User: A proline sits in a loop beside the helices that form this site on a Streptomyces helicase associated domain protein. The binder is an antibody Fv.

The target, possibly a single domain: MSLTHCPKTEKSHAEARKGGSPAFERGLAALAQYKARTGSVGPVSRSHIEVLPDGTQVRLGVFLSNSKSRRAKLSTDKLQQLAAVGLDWAS

The starting binder: VH: EVQLQESGAELVRPGTSVKMSCKAAGYTFTYYEIGWVKQRPGHGLEWIGDIAPGIGKTNYNEKFKGKATLTADTSSSTAYMQLSSLTSEDSALYYCARGKLIFKGVLDYWGQGTLVTVSA VL: DIVMTQSPASLSASVGETVTITCRASENIKNYLTWYQQKQGKSPQLLVYNSKFLKEGVPSRFSGSGSGTQFSLKINSLQPEDFGSYYCQHSYKTPYTFGTGTKLEIK

Here is the predicted structure of the unmutated complex.
Amino acid sequence: MSLTHCPKTEKSHAEARKGGSPAFERGLAALAQYKARTGSVGPVSRSHIEVLPDGTQVRLGVFLSNSKSRRAKLSTDKLQQLAAVGLDWAS
Amino acid sequence: EVQLQESGAELVRPGTSVKMSCKAAGYTFTYYEIGWVKQRPGHGLEWIGDIAPGIGKTNYNEKFKGKATLTADTSSSTAYMQLSSLTSEDSALYYCARGKLIFKGVLDYWGQGTLVTVSA
Amino acid sequence: DIVMTQSPASLSASVGETVTITCRASENIKNYLTWYQQKQGKSPQLLVYNSKFLKEGVPSRFSGSGSGTQFSLKINSLQPEDFGSYYCQHSYKTPYTFGTGTKLEIK
Repeated sequence: MSLTHCPKTEKSHAEARKGGSPAFERGLAALAQYKARTGSVGPVSRSHIEVLPDGTQVRLGVFLSNSKSRRAKLSTDKLQQLAAVGLDWAS
Repeated sequence: EVQLQESGAELVRPGTSVKMSCKAAGYTFTYYEIGWVKQRPGHGLEWIGDIAPGIGKTNYNEKFKGKATLTADTSSSTAYMQLSSLTSEDSALYYCARGKLIFKGVLDYWGQGTLVTVSA
Repeated sequence: DIVMTQSPASLSASVGETVTITCRASENIKNYLTWYQQKQGKSPQLLVYNSKFLKEGVPSRFSGSGSGTQFSLKINSLQPEDFGSYYCQHSYKTPYTFGTGTKLEIK
């Protein structure tokens, strides 16, 4: 059985996330867990993986690095949350 | 859309127990805490406690220890609160609410409330 | 337990006015202060967290300020939909107690 690319799945995925960001939710949940365990929000190694209670492995270091580089695309609320937790680049 | 659907109103006798439910939808249940709040006319709002369904950890207001028991079922995305040894002081509207990530104790989405009436 | 005291207990104001309600904590809670709005017959809704940050979607006419033991919620250019009750709550340490509430009536 050959695997074929499905353009509609990609469009539906992007459009279904218009009102929210499941990736941001996972990243924020991982950051919350990391902070609760370690008492700090950084520095977090780029290679750090945080395992959530449902077994989901979140690349927290990558999440933070990507959020920083793409901060102009984050909503004001998301930036405020990241700044309030102590990430200097979000302010 | 985040939704917390609470169970229906309860009319119960003193000395009995009641268990109410809070079904979560529109988000990943195990990532967030669920808090519970009591509201009586003239008495404002009282924080009862919270639960982290992913790990089962609970925190209780000391005033409600022995009165309230918080549980959760991750397979059904439902949080529960049981109130025991009911008296007229337990007649109130009870809310469940979702804890905001990172900002512990902050309740960002609320259920519609479960009315409990304790009547002899 | 940390006691949260709100003032005034109630007030009436006209559309377009600016009102300020206050919340005092019995001990230092740093910036761990939250404001909720409860419209008649509805559940509470989050307005402000960590003293000054608006929840997404909350109109900018709302603003929170304060730290330590003294906190304020200001509503500029009051609108008819702002009618209801307002509660502060701290989340500094358990139990997370609520303020006594402020009922805002629109003239």

How do they meet?

Advisor: All structures and outcomes here are computed predictions, not measurements. Numbering is sequential along each chain; binder residues are marked VH or VL, and unmarked residues belong to the target. VH Ile55 rests on that proline, Pro53, while CDR-H1 gathers around Glu25. CDR-H3 covers a nonpolar helical patch around Leu28, and CDR-L2 lies against Asp77, Gln80 and Ala84.

User: If the binder carries VH A52D, does its binding get stronger?

Advisor: No, it is predicted to weaken sharply. VH Ala52, in CDR-H2, has no steady contact to lose, so contacts do not explain why the mutant cannot be placed reliably. The starting design remains the parent sequence until a mutant beats it.

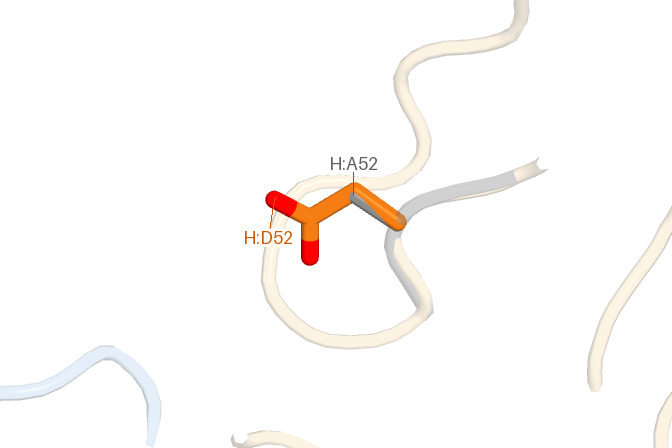
VH A52D is laid onto the earlier pose, with the old side chain gray and the new orange; target residues, blue in close-ups, are too distant to appear. The close-ups each come from a single predicted structure, whose polar contacts are dashed; the text counts only contacts that most of the models share.

User: Is binding increased, decreased or unchanged by VH G54D/L101V?

Advisor: Greatly decreased in the prediction, with no dependable pose. VH Gly54 only grazes Pro53, whereas VH Leu101 sits against Leu28 and Ala29. The shorter valine may not reach them, or aspartate may strain CDR-H2.

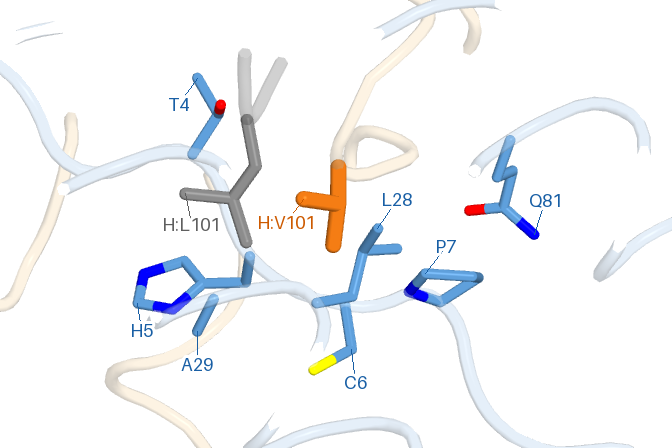
VH L101V is shown with target residues including Leu28, Ala29 and Gln81.

User: Can the VH L101P/VL F53M mutant out-bind the parent sequence?

Advisor: No, its predicted binding falls far short, and its placement is uncertain. Proline could distort CDR-H3 where it meets Leu28 and Ala29, while methionine replaces the flat ring that VL Phe53 lays on Gln80 and Ala84. Either could be responsible.

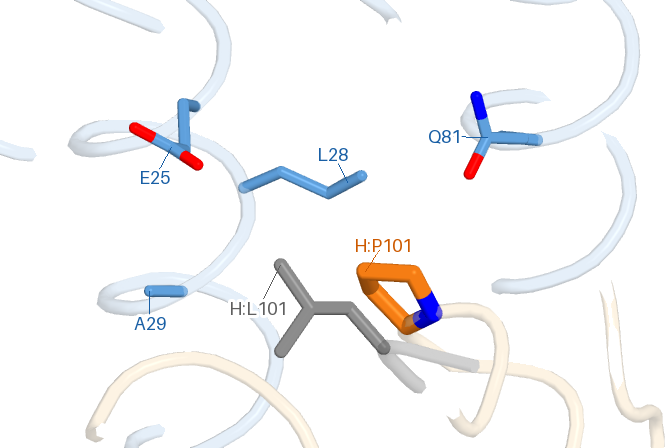
VH L101P is shown with target Glu25, Leu28, Ala29 and Gln81.

User: Does VH L101W/VL Y49L make the binder stick better?

Advisor: No, modelled binding is much worse, and no clear complex emerges. Tryptophan may be too bulky for the space by Leu28 and Ala29. The framework residue VL Tyr49 only brushes Asp77, Gln80 and Gln81, but its loss may matter too.

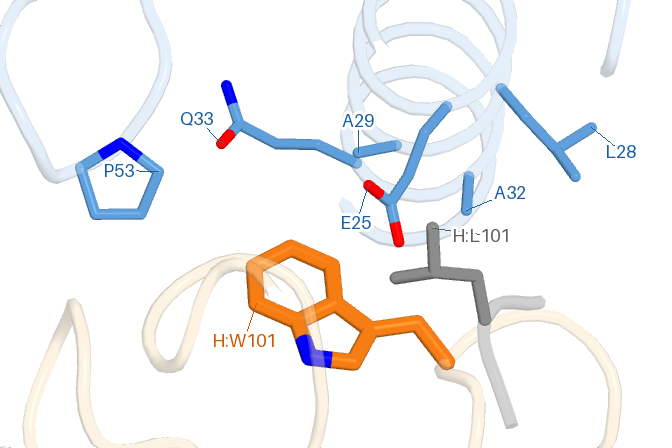
VH L101W is shown with target residues including Leu28, Ala29 and Ala32.

User: How does VH F103L/VL Y49L compare with the parent sequence in affinity?

Advisor: Its predicted affinity is far lower, with no trustworthy pose. VH Phe103 in CDR-H3 leans on Gln81 and Ala84, and VL Tyr49 borders the same stretch. Both rings go at once, so their effects cannot be separated.

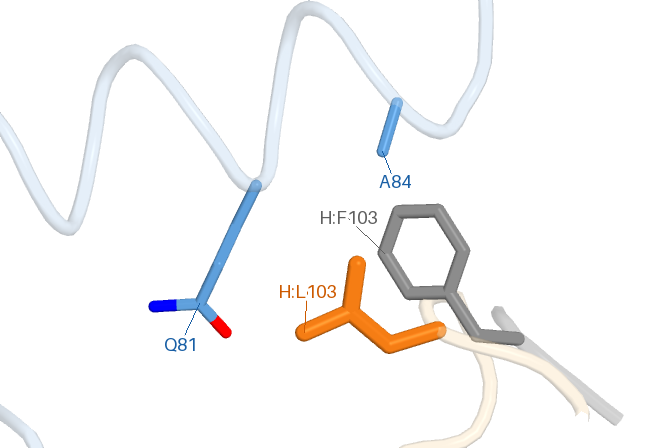
VH F103L is shown with target Gln81 and Ala84.

User: In which direction does VH G54E/VL Y49D push binding?

Advisor: Steeply downward in the prediction, leaving the docking unresolved. VL Asp49 would put negative charge near Asp77, which already has VL Glu56 close by. Repulsion is plausible, as is crowding from the new glutamate near Pro53.

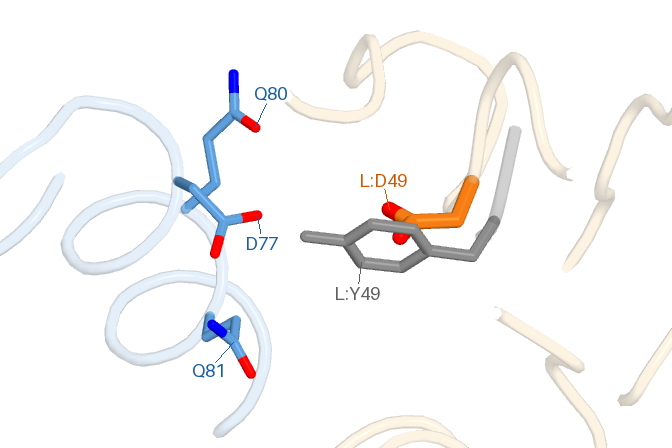
VL Y49D is shown with target Asp77, Gln80 and Gln81.

User: With VH Y32L/VL F53L, would binding get stronger?

Advisor: No, it is expected to weaken greatly, and the mutant finds no convincing position. VH Tyr32 lies against Glu25 and forms a hydrogen bond to it, which leucine's side chain cannot do. The ring over Gln80 and Ala84 also goes.

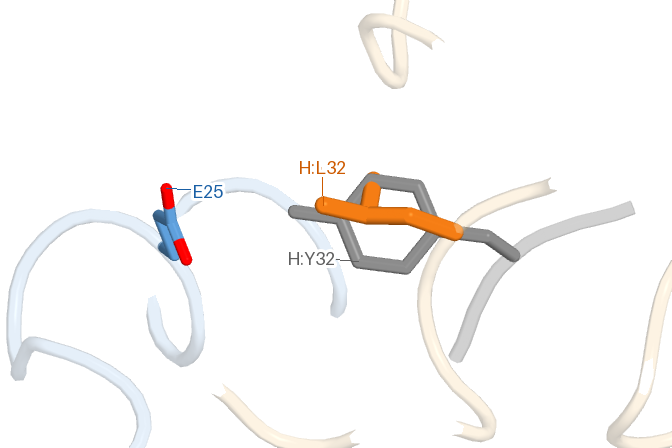
VH Y32L is shown with target Glu25.

User: How would you classify the effect of VH I102S/F103M on binding?

Advisor: As a large predicted decrease, without a reliable pose. VH Ile102 nestles among Leu28, Leu31, Ala32 and Val85, a hydrophobic patch that small, polar serine probably suits poorly. Flexible methionine by Gln81 and Ala84 may add to the cost.

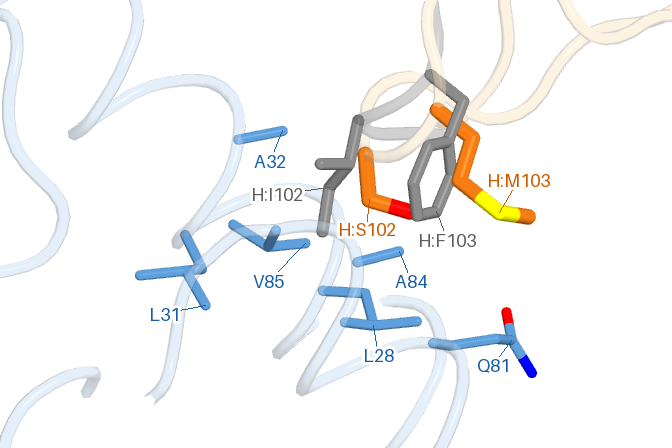
VH I102S/F103M is shown with target Leu28, Leu31, Ala32, Gln81, Ala84 and Val85.

User: Can VL F53K out-bind the parent sequence?

Advisor: No, it is predicted to fall far short. This edit alone leaves the complex ill defined. Lysine puts a charge where the ring covers Gln80 and Ala84, which suggests that this surface prefers a flat, uncharged partner.

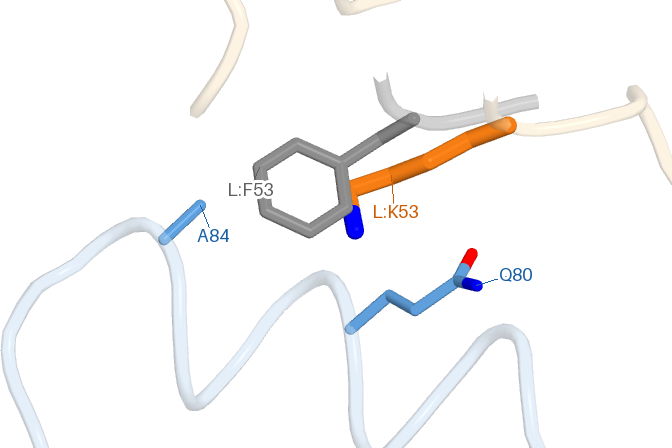
VL F53K is shown with target Gln80 and Ala84.

User: Does VH Y31H/VL F53Q improve the binder's hold?

Advisor: No, computed binding is much worse, and the new contacts are uncertain. VH Tyr31 spans Glu25, Arg26, Ala29 and Leu52. Histidine is smaller, and glutamine at VL 53 is more polar than phenylalanine, so both edits may sacrifice nonpolar packing.

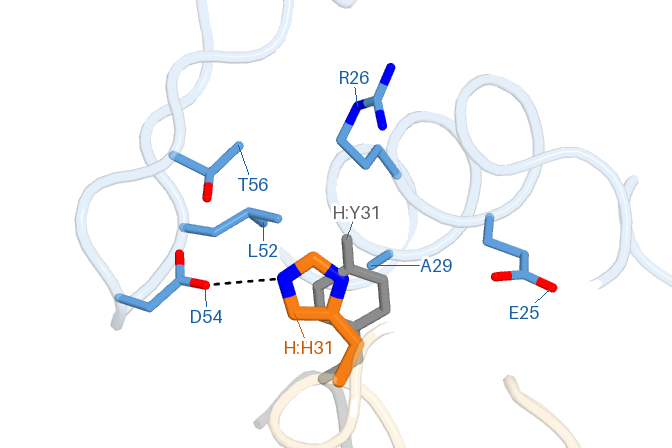
VH Y31H is shown with target residues including Glu25, Arg26, Ala29 and Leu52.

User: How does the affinity of VH I102F compare with that of the parent sequence?

Advisor: It falls short in the prediction. The ring keeps Leu31, Ala32 and Val85 and reaches Lys35 and Val41, but loses Leu28. Meanwhile VH Phe103 trades Gln81 for Val85, and the VL Leu54 backbone gains a hydrogen bond to Gln80. The bulkier residue seems to shift the fit, at a cost the new contacts do not repay.

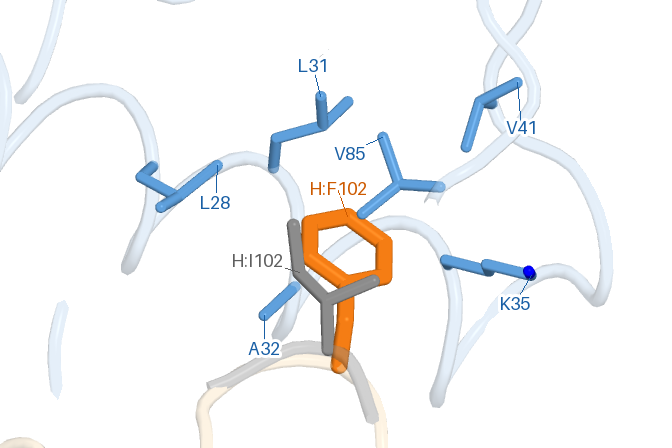
VH I102F is shown with target Leu28, Leu31, Ala32, Lys35, Val41 and Val85.

User: Which way does VH Y32K/K100H move binding?

Advisor: Far downward, by prediction, with no settled arrangement. The edits replace VH Tyr32 and VH Lys100, which touch and hydrogen-bond to Glu25 and Gln81 respectively. A positive charge near Glu25 sounds attractive, but apparently does not compensate in this pairing.

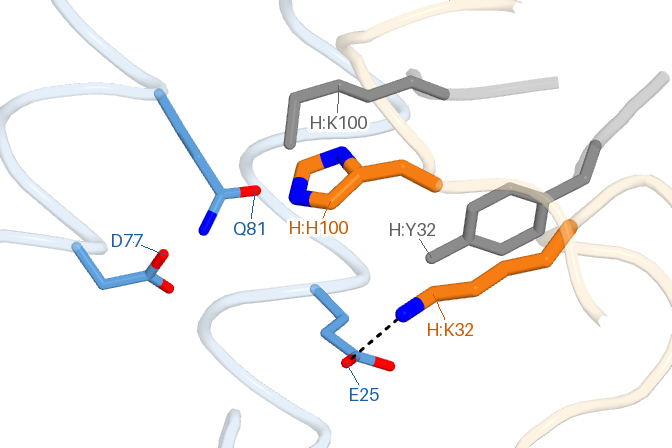
VH Y32K/K100H is shown with target Glu25, Asp77 and Gln81.

User: If the binder carries VH Y31W, does binding strengthen?

Advisor: Yes, it is predicted to strengthen. Tryptophan keeps the contacts with Glu25, Arg26, Ala29 and Leu52, extends to Asp54 and Thr56, and hydrogen-bonds to Asp54. Its larger ring, which carries an NH donor, appears to bridge helix and loop well enough to outweigh a lost hydrogen bond between VH Thr28 and Glu25. This mutant becomes the parent sequence.

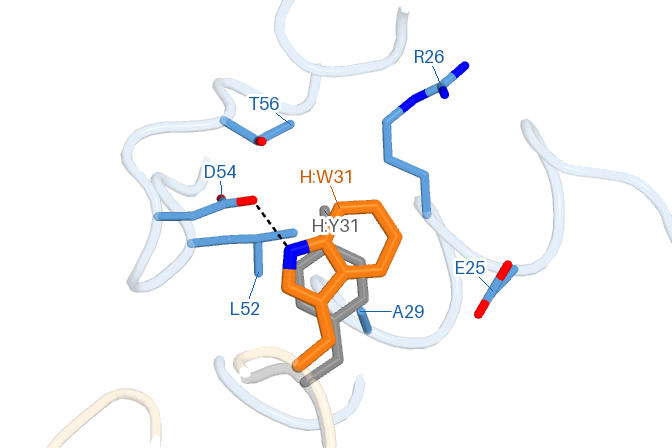
VH Y31W is shown with target Glu25, Arg26, Ala29, Leu52, Asp54 and Thr56.

User: Does VH T30R/VL Y49L leave binding increased, decreased or unchanged?

Advisor: Heavily decreased in the prediction, with no credible placement. VH Thr30 only skims Pro53 and Asp54, and although arginine could pair with Asp54, no benefit shows. Every mutant lacking VL Tyr49 so far fares badly, though always alongside another edit.

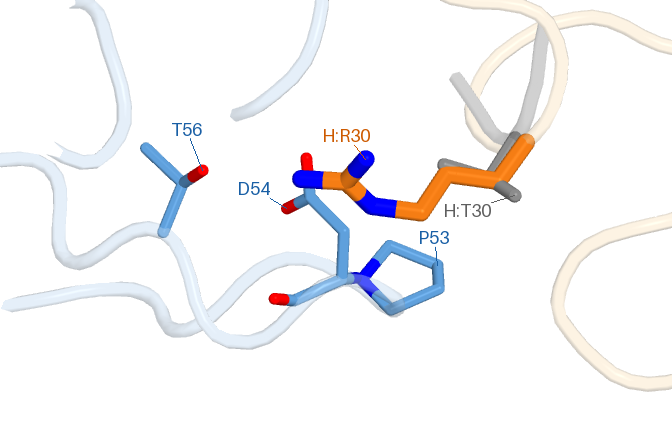
VH T30R is laid onto the earlier pose beside target Pro53, Asp54 and Thr56.

User: Can VH K100M/VL F53Y out-bind the parent sequence?

Advisor: Yes, it is predicted to. VH Met100 still touches Gln81 but lacks lysine's hydrogen bond, and VL Tyr53 keeps a ring on Gln80 and Ala84. These contacts do not explain the gain, although shedding a partly buried charge might help. Both edits carry forward, and neither earns the credit alone.

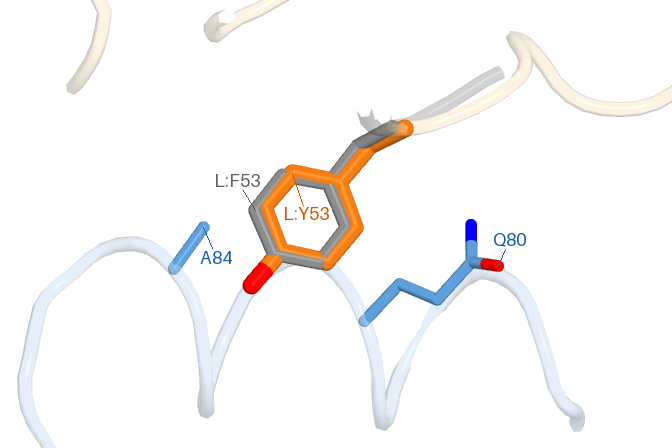
VL F53Y is shown with target Gln80 and Ala84.

User: Does VH I55T/F103L make the binder stick better?

Advisor: Yes, modelled binding improves. VH Thr55 gives up steady contact with Pro53, and VH Leu103 touches Ala84 but not Gln81, so the contacts offer no clear reason. Leucine evidently fits here, hinting that VL Y49L drives the loss in their earlier pairing, though the background differs. VH I55T/F103L joins the parent sequence.

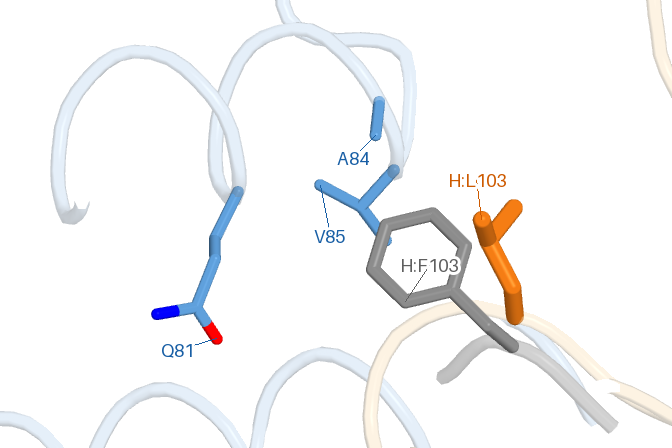
VH F103L is shown with target Gln81, Ala84 and Val85.

User: In which direction does VL Y49G/Y53H push binding?

Advisor: Sharply downward in the prediction, and the pose becomes unreliable. In the parent sequence, VL Tyr49 now rests on Ala84, while VL Tyr53 covers Gln80 and Ala84. Removing one ring and shrinking the other probably uncovers that helix.

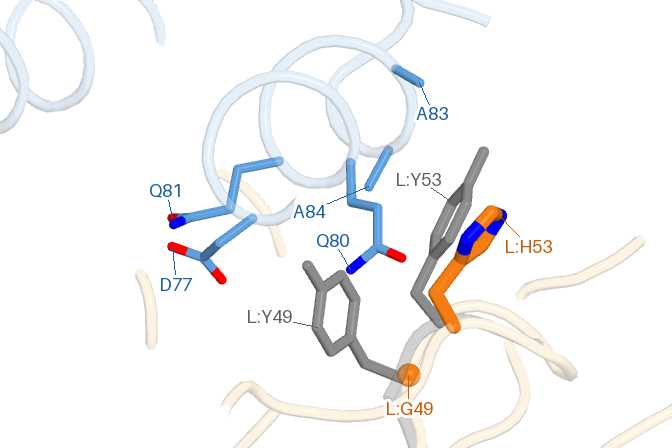
VL Y49G/Y53H is laid onto the earlier pose beside target Asp77, Gln80, Gln81, Ala83 and Ala84.

User: Which design is best overall?

Advisor: The one carrying VH Y31W/I55T/K100M/F103L and VL F53Y. It is predicted to bind far better than the start, with a confidently modelled interface.

Its sequence: VH: EVQLQESGAELVRPGTSVKMSCKAAGYTFTWYEIGWVKQRPGHGLEWIGDIAPGTGKTNYNEKFKGKATLTADTSSSTAYMQLSSLTSEDSALYYCARGMLILKGVLDYWGQGTLVTVSA VL: DIVMTQSPASLSASVGETVTITCRASENIKNYLTWYQQKQGKSPQLLVYNSKYLKEGVPSRFSGSGSGTQFSLKINSLQPEDFGSYYCQHSYKTPYTFGTGTKLEIK

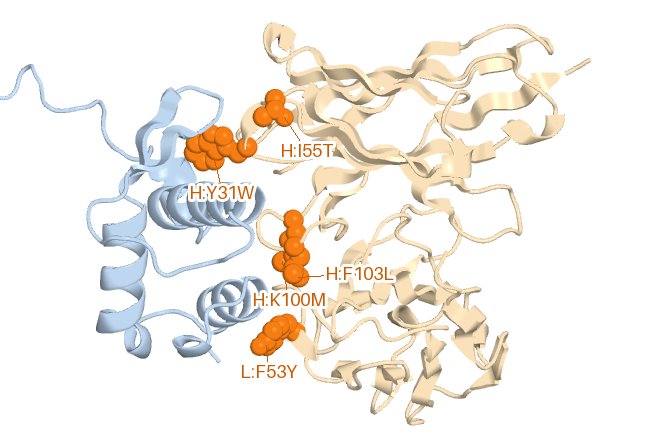
The final complex has the target pale blue, the binder pale orange and the side chains changed from the start as orange spheres.

User: What does this target want from a binder?

Advisor: The predictions favor aromatic rings flanking an aliphatic CDR-H3. On one side, VH Trp31 reaches from the Glu25 helix to Asp54, and VH Tyr32 hydrogen-bonds to Glu25. In the middle, VH Leu101 and VH Ile102 cover Leu28, Ala29 and Val85. On the other side, VH Leu103, VL Tyr49, VL Asn50 and VL Tyr53 surround Ala84. Steady contact with Pro53 and a hydrogen bond to Gln81 appear dispensable.

The predictions disfavor aspartate at VH 52, lysine at VL 53 and, less severely, phenylalanine at VH 102. On the weaker evidence of paired edits, they also argue against replacing VH Tyr32, VH Leu101 or VL Tyr49, and against smaller polar side chains at VH 31, VH 102 or VL 53.